# Reviewing a minibinder against UPF0146 protein DRN47_06300

An arginine projects from a loop of UPF0146 protein DRN47_06300, a target from the TACK group. In the starting model, a 64-residue minibinder met that one residue with hydrogen bonds, a salt bridge and an aromatic ring. All structures and binding effects here were predicted by computer, and none was measured.

Target sequence: MTNSSFYKELALFIFQNFRNAKKIIELGVGFSPQTAIKLRQLLPRIEIIVVDKNPEALKGLDSYGLKAVQDDLFNPKLEIYRSTDLLYSIHPPLELIEPMKNLAERVKALLLIKPLSEDAYFYGFYKWKQVKLSPCTLYLWRNE

Starting binder: VTVKKKVNPPILGPGAVAEQEFDAEDIASLLELFQEMHRDGDYTDEQYDAHVRWLLLDEDPPPN

This is the structural model for those sequences.
């Protein structure tokens, strides 16, 4: 699966599984907003937010119909994330995975992560549900 | 107006959802995505045909 194919396949997967969502947020969008752009096209009426701490990564994204918000996930502004159905992150830095899990728990959102291949080994994803999006594995954190 | 289509089981919720309802806007958006993926080389001809047959001809969904 190419990187381009993955972003489109992830958007399709989210569309199929979260069709009735009202609010979806990509955490740590970086310079790779392709999934969020496609998801906006598939779900034209829902709120889609993309978050990054680097304002350069957010430039121009509102022209795609995305709400681009600057935030630091080590100290998140919870108002951004309230009432979110799905948080997702693609290749987050390893050190942000536990903060992202804590955020999802605090706001009672589902969290879906596609880790860098080596980081799945180091973080371990204990008690996370594995989600196959062949050939990739994603990890889902469900709130209790 | 919606149509019911078989879907791959969702990873969320307590049981398999065997069908979902799709309106004309959903179908148009998905077709556009499948056409783009075919054009860009993300789908083979066979993959594209399978997705379009699912979308337009009420066949089983291709695997995830």
């Amino acid at each position: 699966m190419t990187n381009s194919s993955f972003y489109k396949e992830l958007a399709l997967f989210i569309f199929q599984n979260f069709r009735n969502a009202k609010k979806i947020i990509e955490l740590g969008v970086g310079f790779s907003p392709q999934t969020a752009i496609k998801l906006r096209q598939l779900l034209p009426r829902i709120e889609i937010i993309v978050v990054d701490k680097n304002p350069e990564a957010l430039k121009g994204l509102d022209s795609y119909g995305l709400k681009a918000v600057q935030d630091d996930l080590f100290n998140p502004k919870l108002e951004i994330y309230r009432s979110t159905d799905l948080l997702y992150s693609i290749h987050p830095p390893l050190e942000l995975i536990e903060p992202m899990k804590n955020l999802a728990e605090r706001v009672k959102a589902l969290l879906l992560i596609k880790p860098l291949s080596e980081d799945a080994y180091f973080y371990g994803f204990y008690k996370w549900k594995q989600v196959k999006l062949s050939p990739c594995t994603l990890y889902l954190w469900r709130n209790e | 107006v919606t149509v019911k289509k078989k879907v791959n089981p969702p990873i969320l919720g307590p049981g398999a959802v065997a069908e979902q309802e799709f309106d004309a806007e959903d179908i148009a958006s998905l077709l556009e995505l499948f056409q783009e993926m075919h054009r860009d080389g993300d789908y083979t001809d066979e993959q594209y045909d399978a997705h379009v047959r699912w979308l337009l001809l009420d066949e089983d969904p291709p695997p995830n």

The arginine is target R19. Target residues are labelled as such throughout, and all others belong to the binder. Each round was compared with the parent sequence, the best design up to that point, and mutations were carried forward only where stated.

## The first helix and the loop between the strands

Round 1 combined G13W, S29Y and M37E. Loop residue G13 had grazed target R142, while in the first helix S29 had brushed target Q41 and L42, and M37 had rested on target K8 and E9. Predicted binding to the target was reduced, and no reliable pose emerged. The large rings may have crowded the interface, or the new glutamate may have repelled target E9.

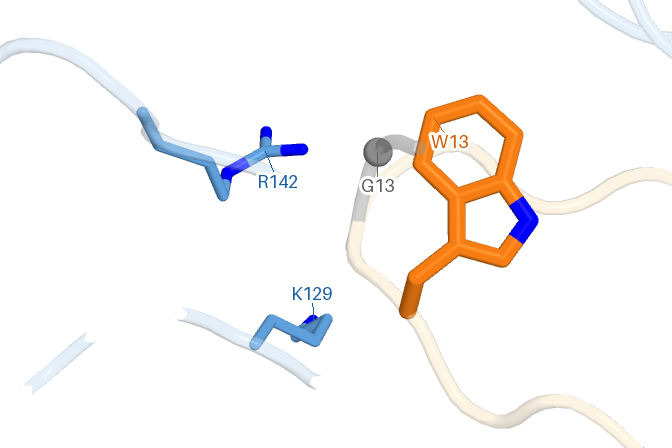
G13W overlaid on the parent pose near target K129 and R142, with old side chains gray, new ones orange and target residues blue. These views use one predicted model apiece and draw its polar contacts as dashes; the text goes by what most predictions agree on, which may be fewer bonds.

Round 2 tried P10A, at a loop proline in faint contact with target N17. The mutation was predicted to leave binding about the same. Alanine settled against target F13, while binder L12 lost its packing on target F18 and L110. The proline ring appeared dispensable.

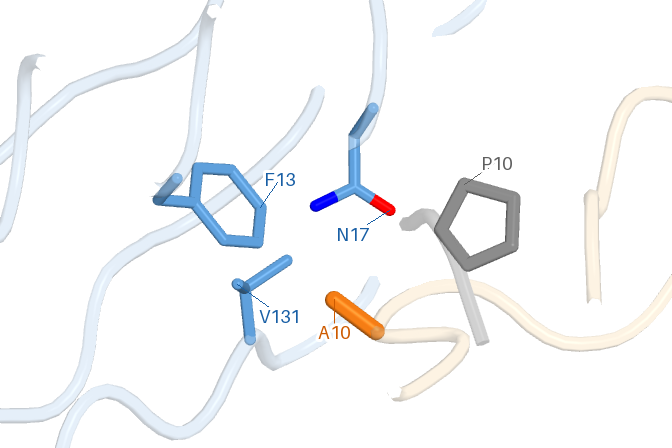
P10A near target F13, N17 and V131, with the old binder overlaid on the new pose.

In round 3, L30I altered a first-helix leucine that lay against target F15. Predicted binding afterwards was weaker, with no dependable placement of the binder. Isoleucine is equally hydrophobic but branches nearer the backbone, which may have suited both the helix and the aromatic contact less well.

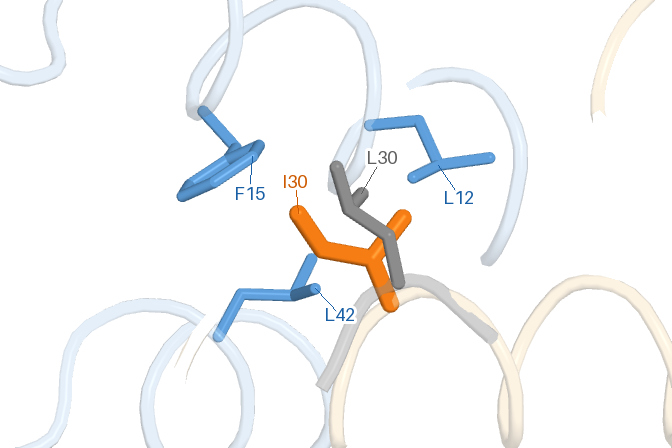
L30I beside target L12, F15 and L42.

Round 4 brought together P10N, L12Q and L56F. P10 had skimmed target N17, binder L12 had packed against target F18 and L110, and L56 in the second helix had no lasting target partner. Computed binding to the target was roughly unchanged, although the pose was uncertain. No contacts could therefore explain the tolerance.

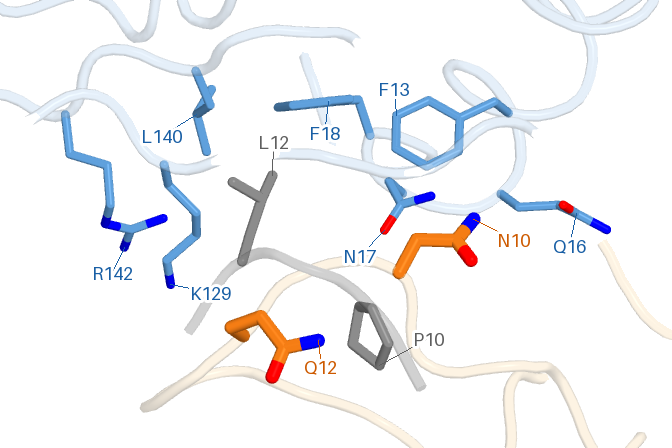
L12Q and P10N overlaid on the parent pose near target F13, N17, F18 and K129.

Round 5 made I11D, L30K and D42N. I11 had lain on target F13 and V131, with its backbone hydrogen-bonded to target N17, and L30 had covered target F15. D42, in the loop after the first helix, had touched target S5 and formed a salt bridge with target K8. The set was predicted to hurt binding, and the pose was unresolved. Putting charges on hydrophobic surfaces and neutralizing the aspartate were all plausible costs.

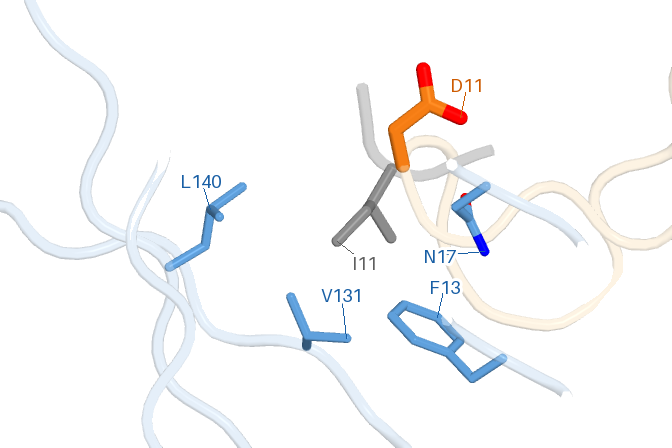
I11D overlaid on the parent pose among target F13, N17, V131 and L140.

Round 6 tested L33M, where the first helix leaned on target L12 and L42. Modelled binding was weaker, and the binder found no convincing position. Methionine is longer and more flexible, so it may have fitted these leucines less snugly.

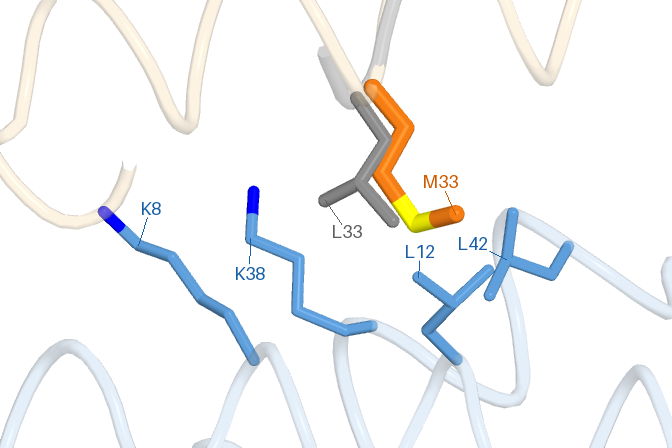
L33M overlaid on the parent pose near target K8, L12, K38 and L42.

Round 7 returned to the leucine on target F15 with L30E. Predicted binding to the target fell, without a trustworthy pose. A carboxylate is probably a poor partner for that nonpolar ring. Since isoleucine had also lost ground, the position seemed to need leucine's shape as well as its hydrophobicity.

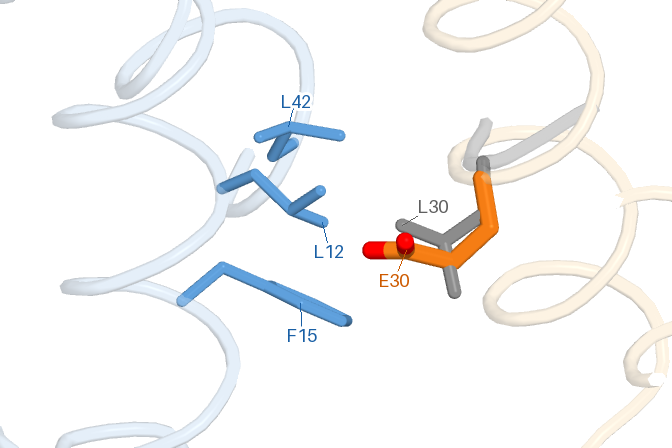
L30E overlaid on the parent pose beside target L12, F15 and L42.

Round 8 combined E25K, L30F and N64H. E25 in the first helix had formed a salt bridge with target R45, L30 had contacted target F15, and the terminal N64 had just reached target S134. Together they were predicted to hurt binding, and the placement was unreliable. Lysine could have repelled target R45, and phenylalanine could have been too bulky, but the effects were not separated.

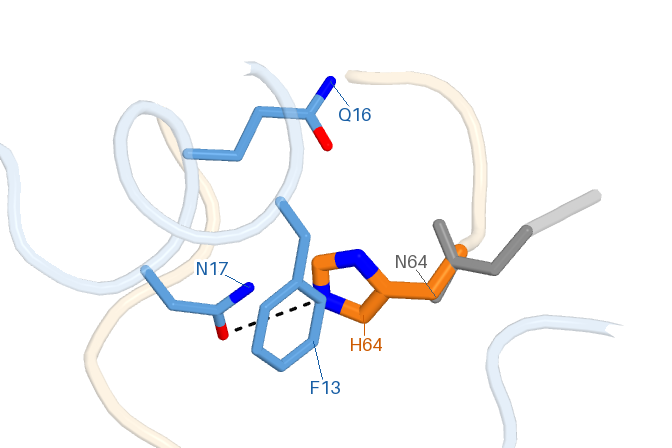
N64H with target F13, Q16 and N17.

Round 9 introduced I11H, L12F and Q20W. I11 had engaged target F13, V131 and N17, and binder L12 had touched target F18 and L110. Q20, on the second strand, had hydrogen-bonded to target R19 and the backbone of target Q16. Binding was expected to be weaker, and no clear pose formed. The rings may have been hard to accommodate, and tryptophan could not have reproduced all of glutamine's hydrogen bonding.

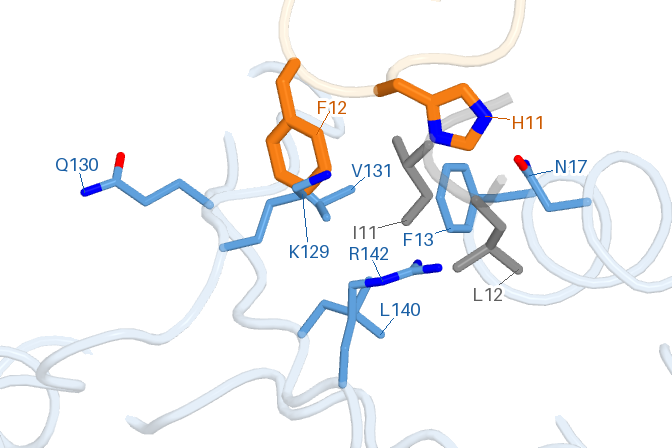
L12F and I11H overlaid on the parent pose near target F13, N17, K129 and V131.

## Around target Q16 and N17

Round 10 tested P9Q, at a loop position with no consistent target contact. Predicted binding to the target improved greatly, and this became the parent sequence. Q9 hydrogen-bonded to the backbone of target Q16, V7 packed against that same residue, and P10 met target F13 and V131. Binder L12 released target F18 and L110, and D26 stopped packing on target F15. Glutamine probably helped by supplying an amide, and removing the rigid proline may also have let the loop reseat.

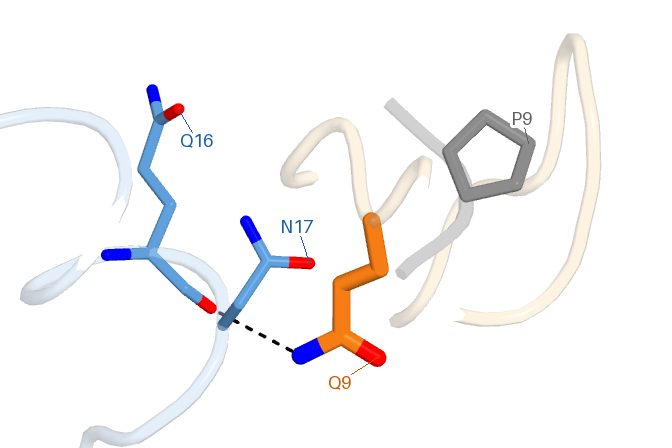
P9Q beside target Q16 and N17.

Round 11 made I11L, Q20E and F34W. I11 now lay against target F13, N17, F18 and L140, with backbone hydrogen bonds to target N17, K129 and R142. Q20 had held target Q16 and R19, and F34 in the first helix had rested on target L12. The combination was predicted to hurt binding severely, leaving no credible pose. Although each swap looked conservative, they reshaped hydrophobic contacts and removed a hydrogen-bond donor, any of which might have mattered.

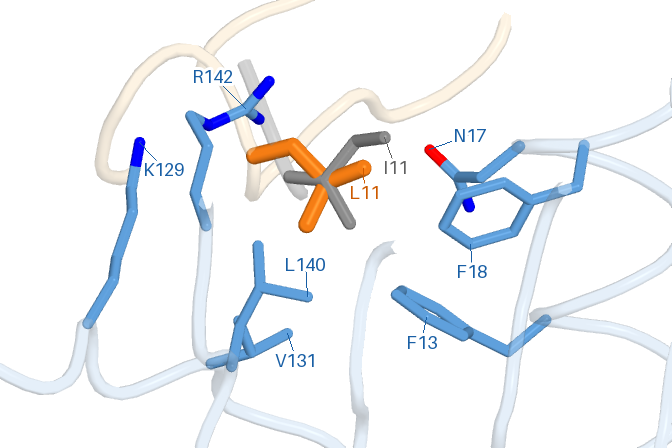
I11L among target F13, N17, F18, K129 and L140.

Round 12 changed the loop with Q9N, P10N and L12E. Q9 had bonded to the backbone of target Q16, P10 had packed against target F13 and V131, and binder L12 had only grazed target K129. Computed binding was much weaker. N9 merely brushed target N17, N10 still lay on target F13, and E12 had no stable partner. I11 gained packing on target K129 but lost its backbone bond to target N17. Asparagine may have been too short to replace Q9, though the other mutations could have contributed.

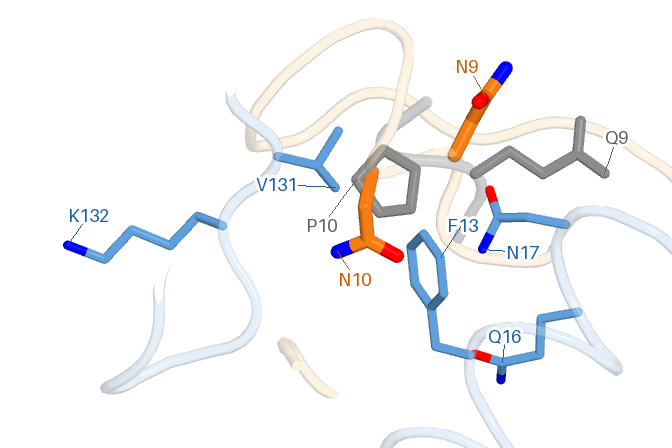
P10N and Q9N near target F13, Q16, N17 and V131.

Round 13 lengthened the terminal residue with N64Q, where asparagine had lightly touched target K132 and S134. Predicted binding to the target was essentially unchanged. Q64 lay against target L133, while L33 lost contact with target K8. A mobile chain end may gain little from such packing.

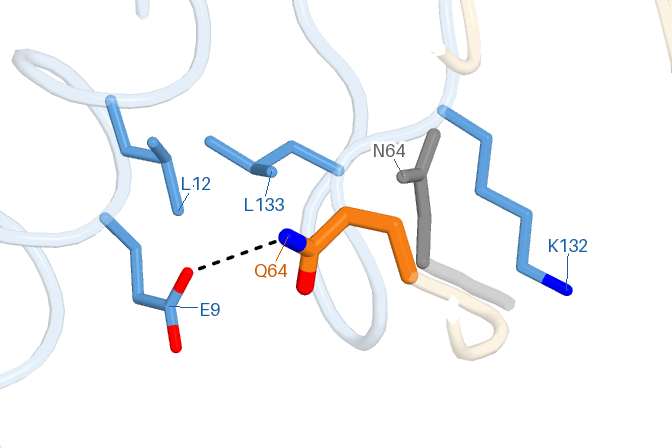
N64Q with target E9, L12, K132 and L133.

Round 14 combined P10A, S29A and N64Q. P10 had sat on target F13 and V131, S29 had skirted target Q41 and L42, and N64 had been loosely against target K132 and S134. The set was predicted to help binding and became the parent sequence, retaining Q9. A10 made a backbone hydrogen bond to target N17, A29 packed against target L42, and Q64 hydrogen-bonded to target Q16. Alanine favors helices and suits a leucine neighbor, making S29A a plausible contributor. It was never tested alone, however, and the other two, each neutral by itself earlier, may have acted differently together.

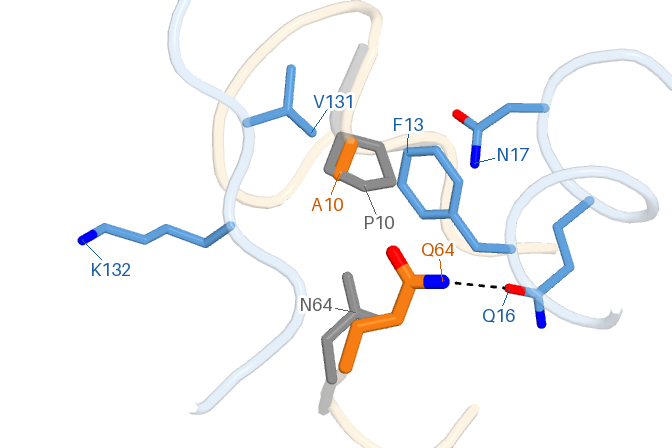
P10A and N64Q near target F13, Q16, N17 and K132.

## The acidic face and its neighbors

Round 15 isolated D42N, at the aspartate that touched target S5 and paired with target K8. Predicted binding afterwards was weaker. N42 stayed against target S5 and hydrogen-bonded to target T2, but the salt bridge was gone. L33 gained contacts with target L12 and K38, and L30 left target L42. With the side chain's size nearly preserved, the missing charge was the likely cause.

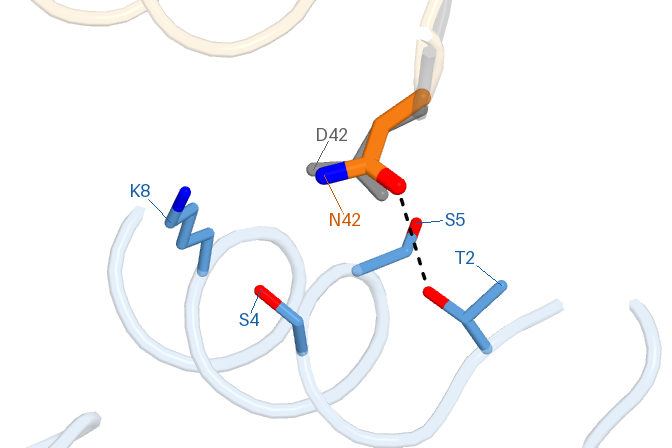
D42N near target T2, S4, S5 and K8.

Round 16 tried Y43P in the same loop, where tyrosine had made only glancing contact with target E9 and L12. Modelled binding to the target dropped sharply. P43 had no persistent target contact, D42 lost its salt bridge to target K8, and A29 and L30 came away from target L42. In exchange, L33 touched target L12, and D40 and D42 hydrogen-bonded to target S4 and S5 respectively. Proline may have distorted the loop, or tyrosine may have been supporting the binder's own fold.

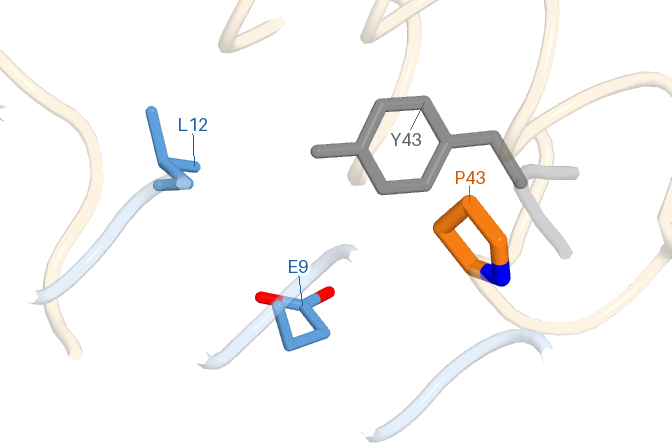
Y43P beside target E9 and L12.

Round 17 tested E36Q, at a first-helix glutamate that formed salt bridges with target K8 and K38. It was predicted to hurt binding badly. Q36 found no regular partner and the pose shifted, separating F22 on the second strand from target R19, and A29 and L30 from target L42. Glutamine has nearly the same shape, so the charge probably anchored the helix between the lysines.

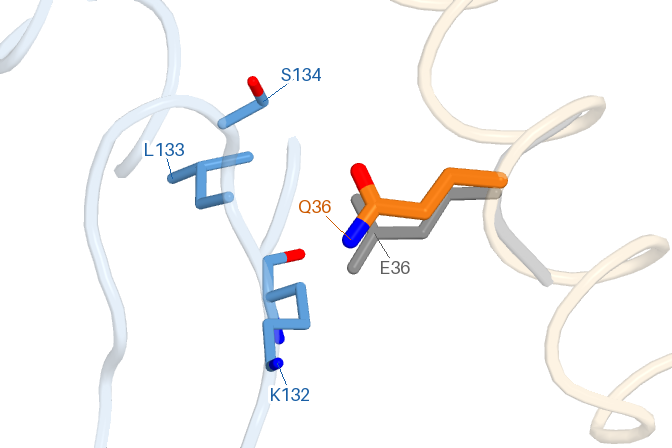
E36Q with target K132, L133 and S134, the old binder overlaid on the new pose.

Round 18 made D49E in the second helix, at a residue with no sustained target contact. Expected binding was about the same, and E49 likewise stayed off the target. L33 picked up target L12 while L30 lost target L42, suggesting that this exchange, also seen in rounds 15 and 16, was not itself costly.

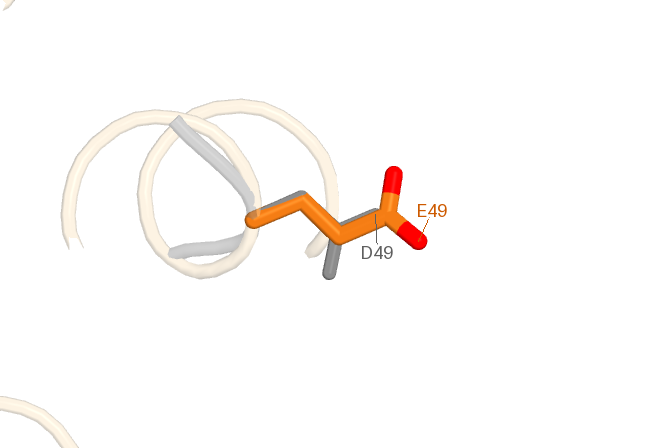
D49E, with no target residue close enough to be drawn.

Round 19 combined F22Y, E25D and E36F. F22 had lain against target F15 and R19, E25 had paired with target R45, and E36 had bridged target K8 and K38. Predicted binding to the target was greatly reduced. Y22 kept the old packing, but the shorter D25 lost target R45, and F36 lay on the lysines without balancing their charge. Q20 also lost its hydrogen bond to target R19, and A29 and L30 left target L42. The broken salt bridges were the likeliest cause, consistent with E36Q.

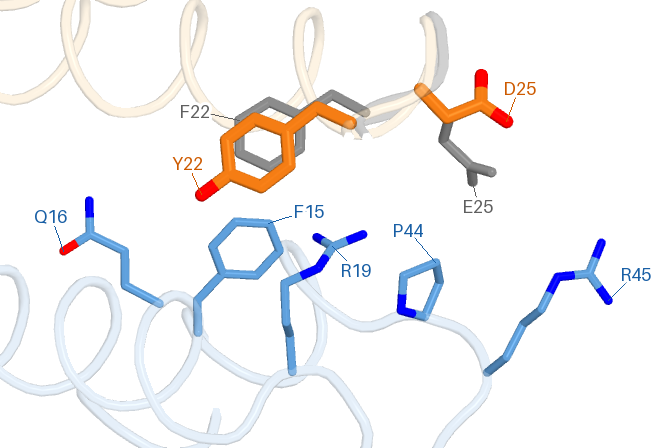
F22Y and E25D near target F15, R19 and R45.

## The whole interface

The best design came from round 14 and carried P9Q, P10A, S29A and N64Q. It was predicted to bind far better than the start, with a confidently modelled interface.

Final binder: VTVKKKVNQAILGPGAVAEQEFDAEDIAALLELFQEMHRDGDYTDEQYDAHVRWLLLDEDPPPQ

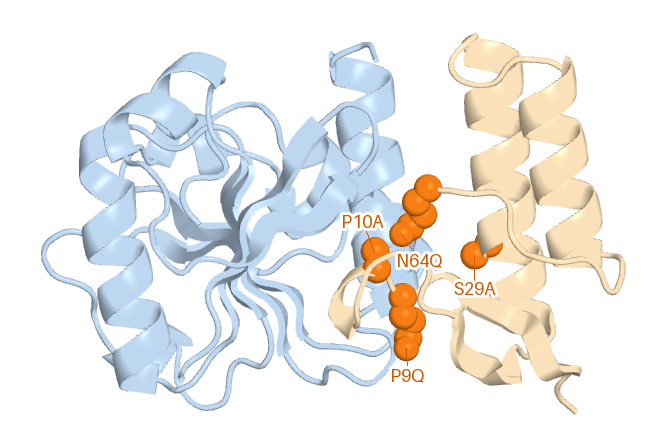
The final complex, with the target pale blue, the binder pale orange and side chains that differ from the start as orange spheres.

The predictions favored an acidic face toward the target's basic residues. Single mutations supported E36 between target K8 and K38, and D42 beside target K8. In the model, D40 also paired with target K8, E25 with target R45 and D26 with target R19, though none of these was tested alone.

Next to those charges, the models favored closely fitted hydrophobic side chains, especially L30 on target F15 and L33 on target L42. A29, F34 and M37 extended that surface, while I11 lay against target F18 and L140. Around target Q16, N17 and R19, the preferred arrangement was a hydrogen-bond network supported by F22. It drew on the backbones of residues 10, 11 and 21 and on glutamines at 9, 20 and 64, with the clearest evidence for Q9.

The predictions argued against neutralizing E36 or D42, putting proline at 43, or assuming that a similar hydrophobic residue could replace L30 or L33. Positions 10, 49 and 64 appeared more forgiving.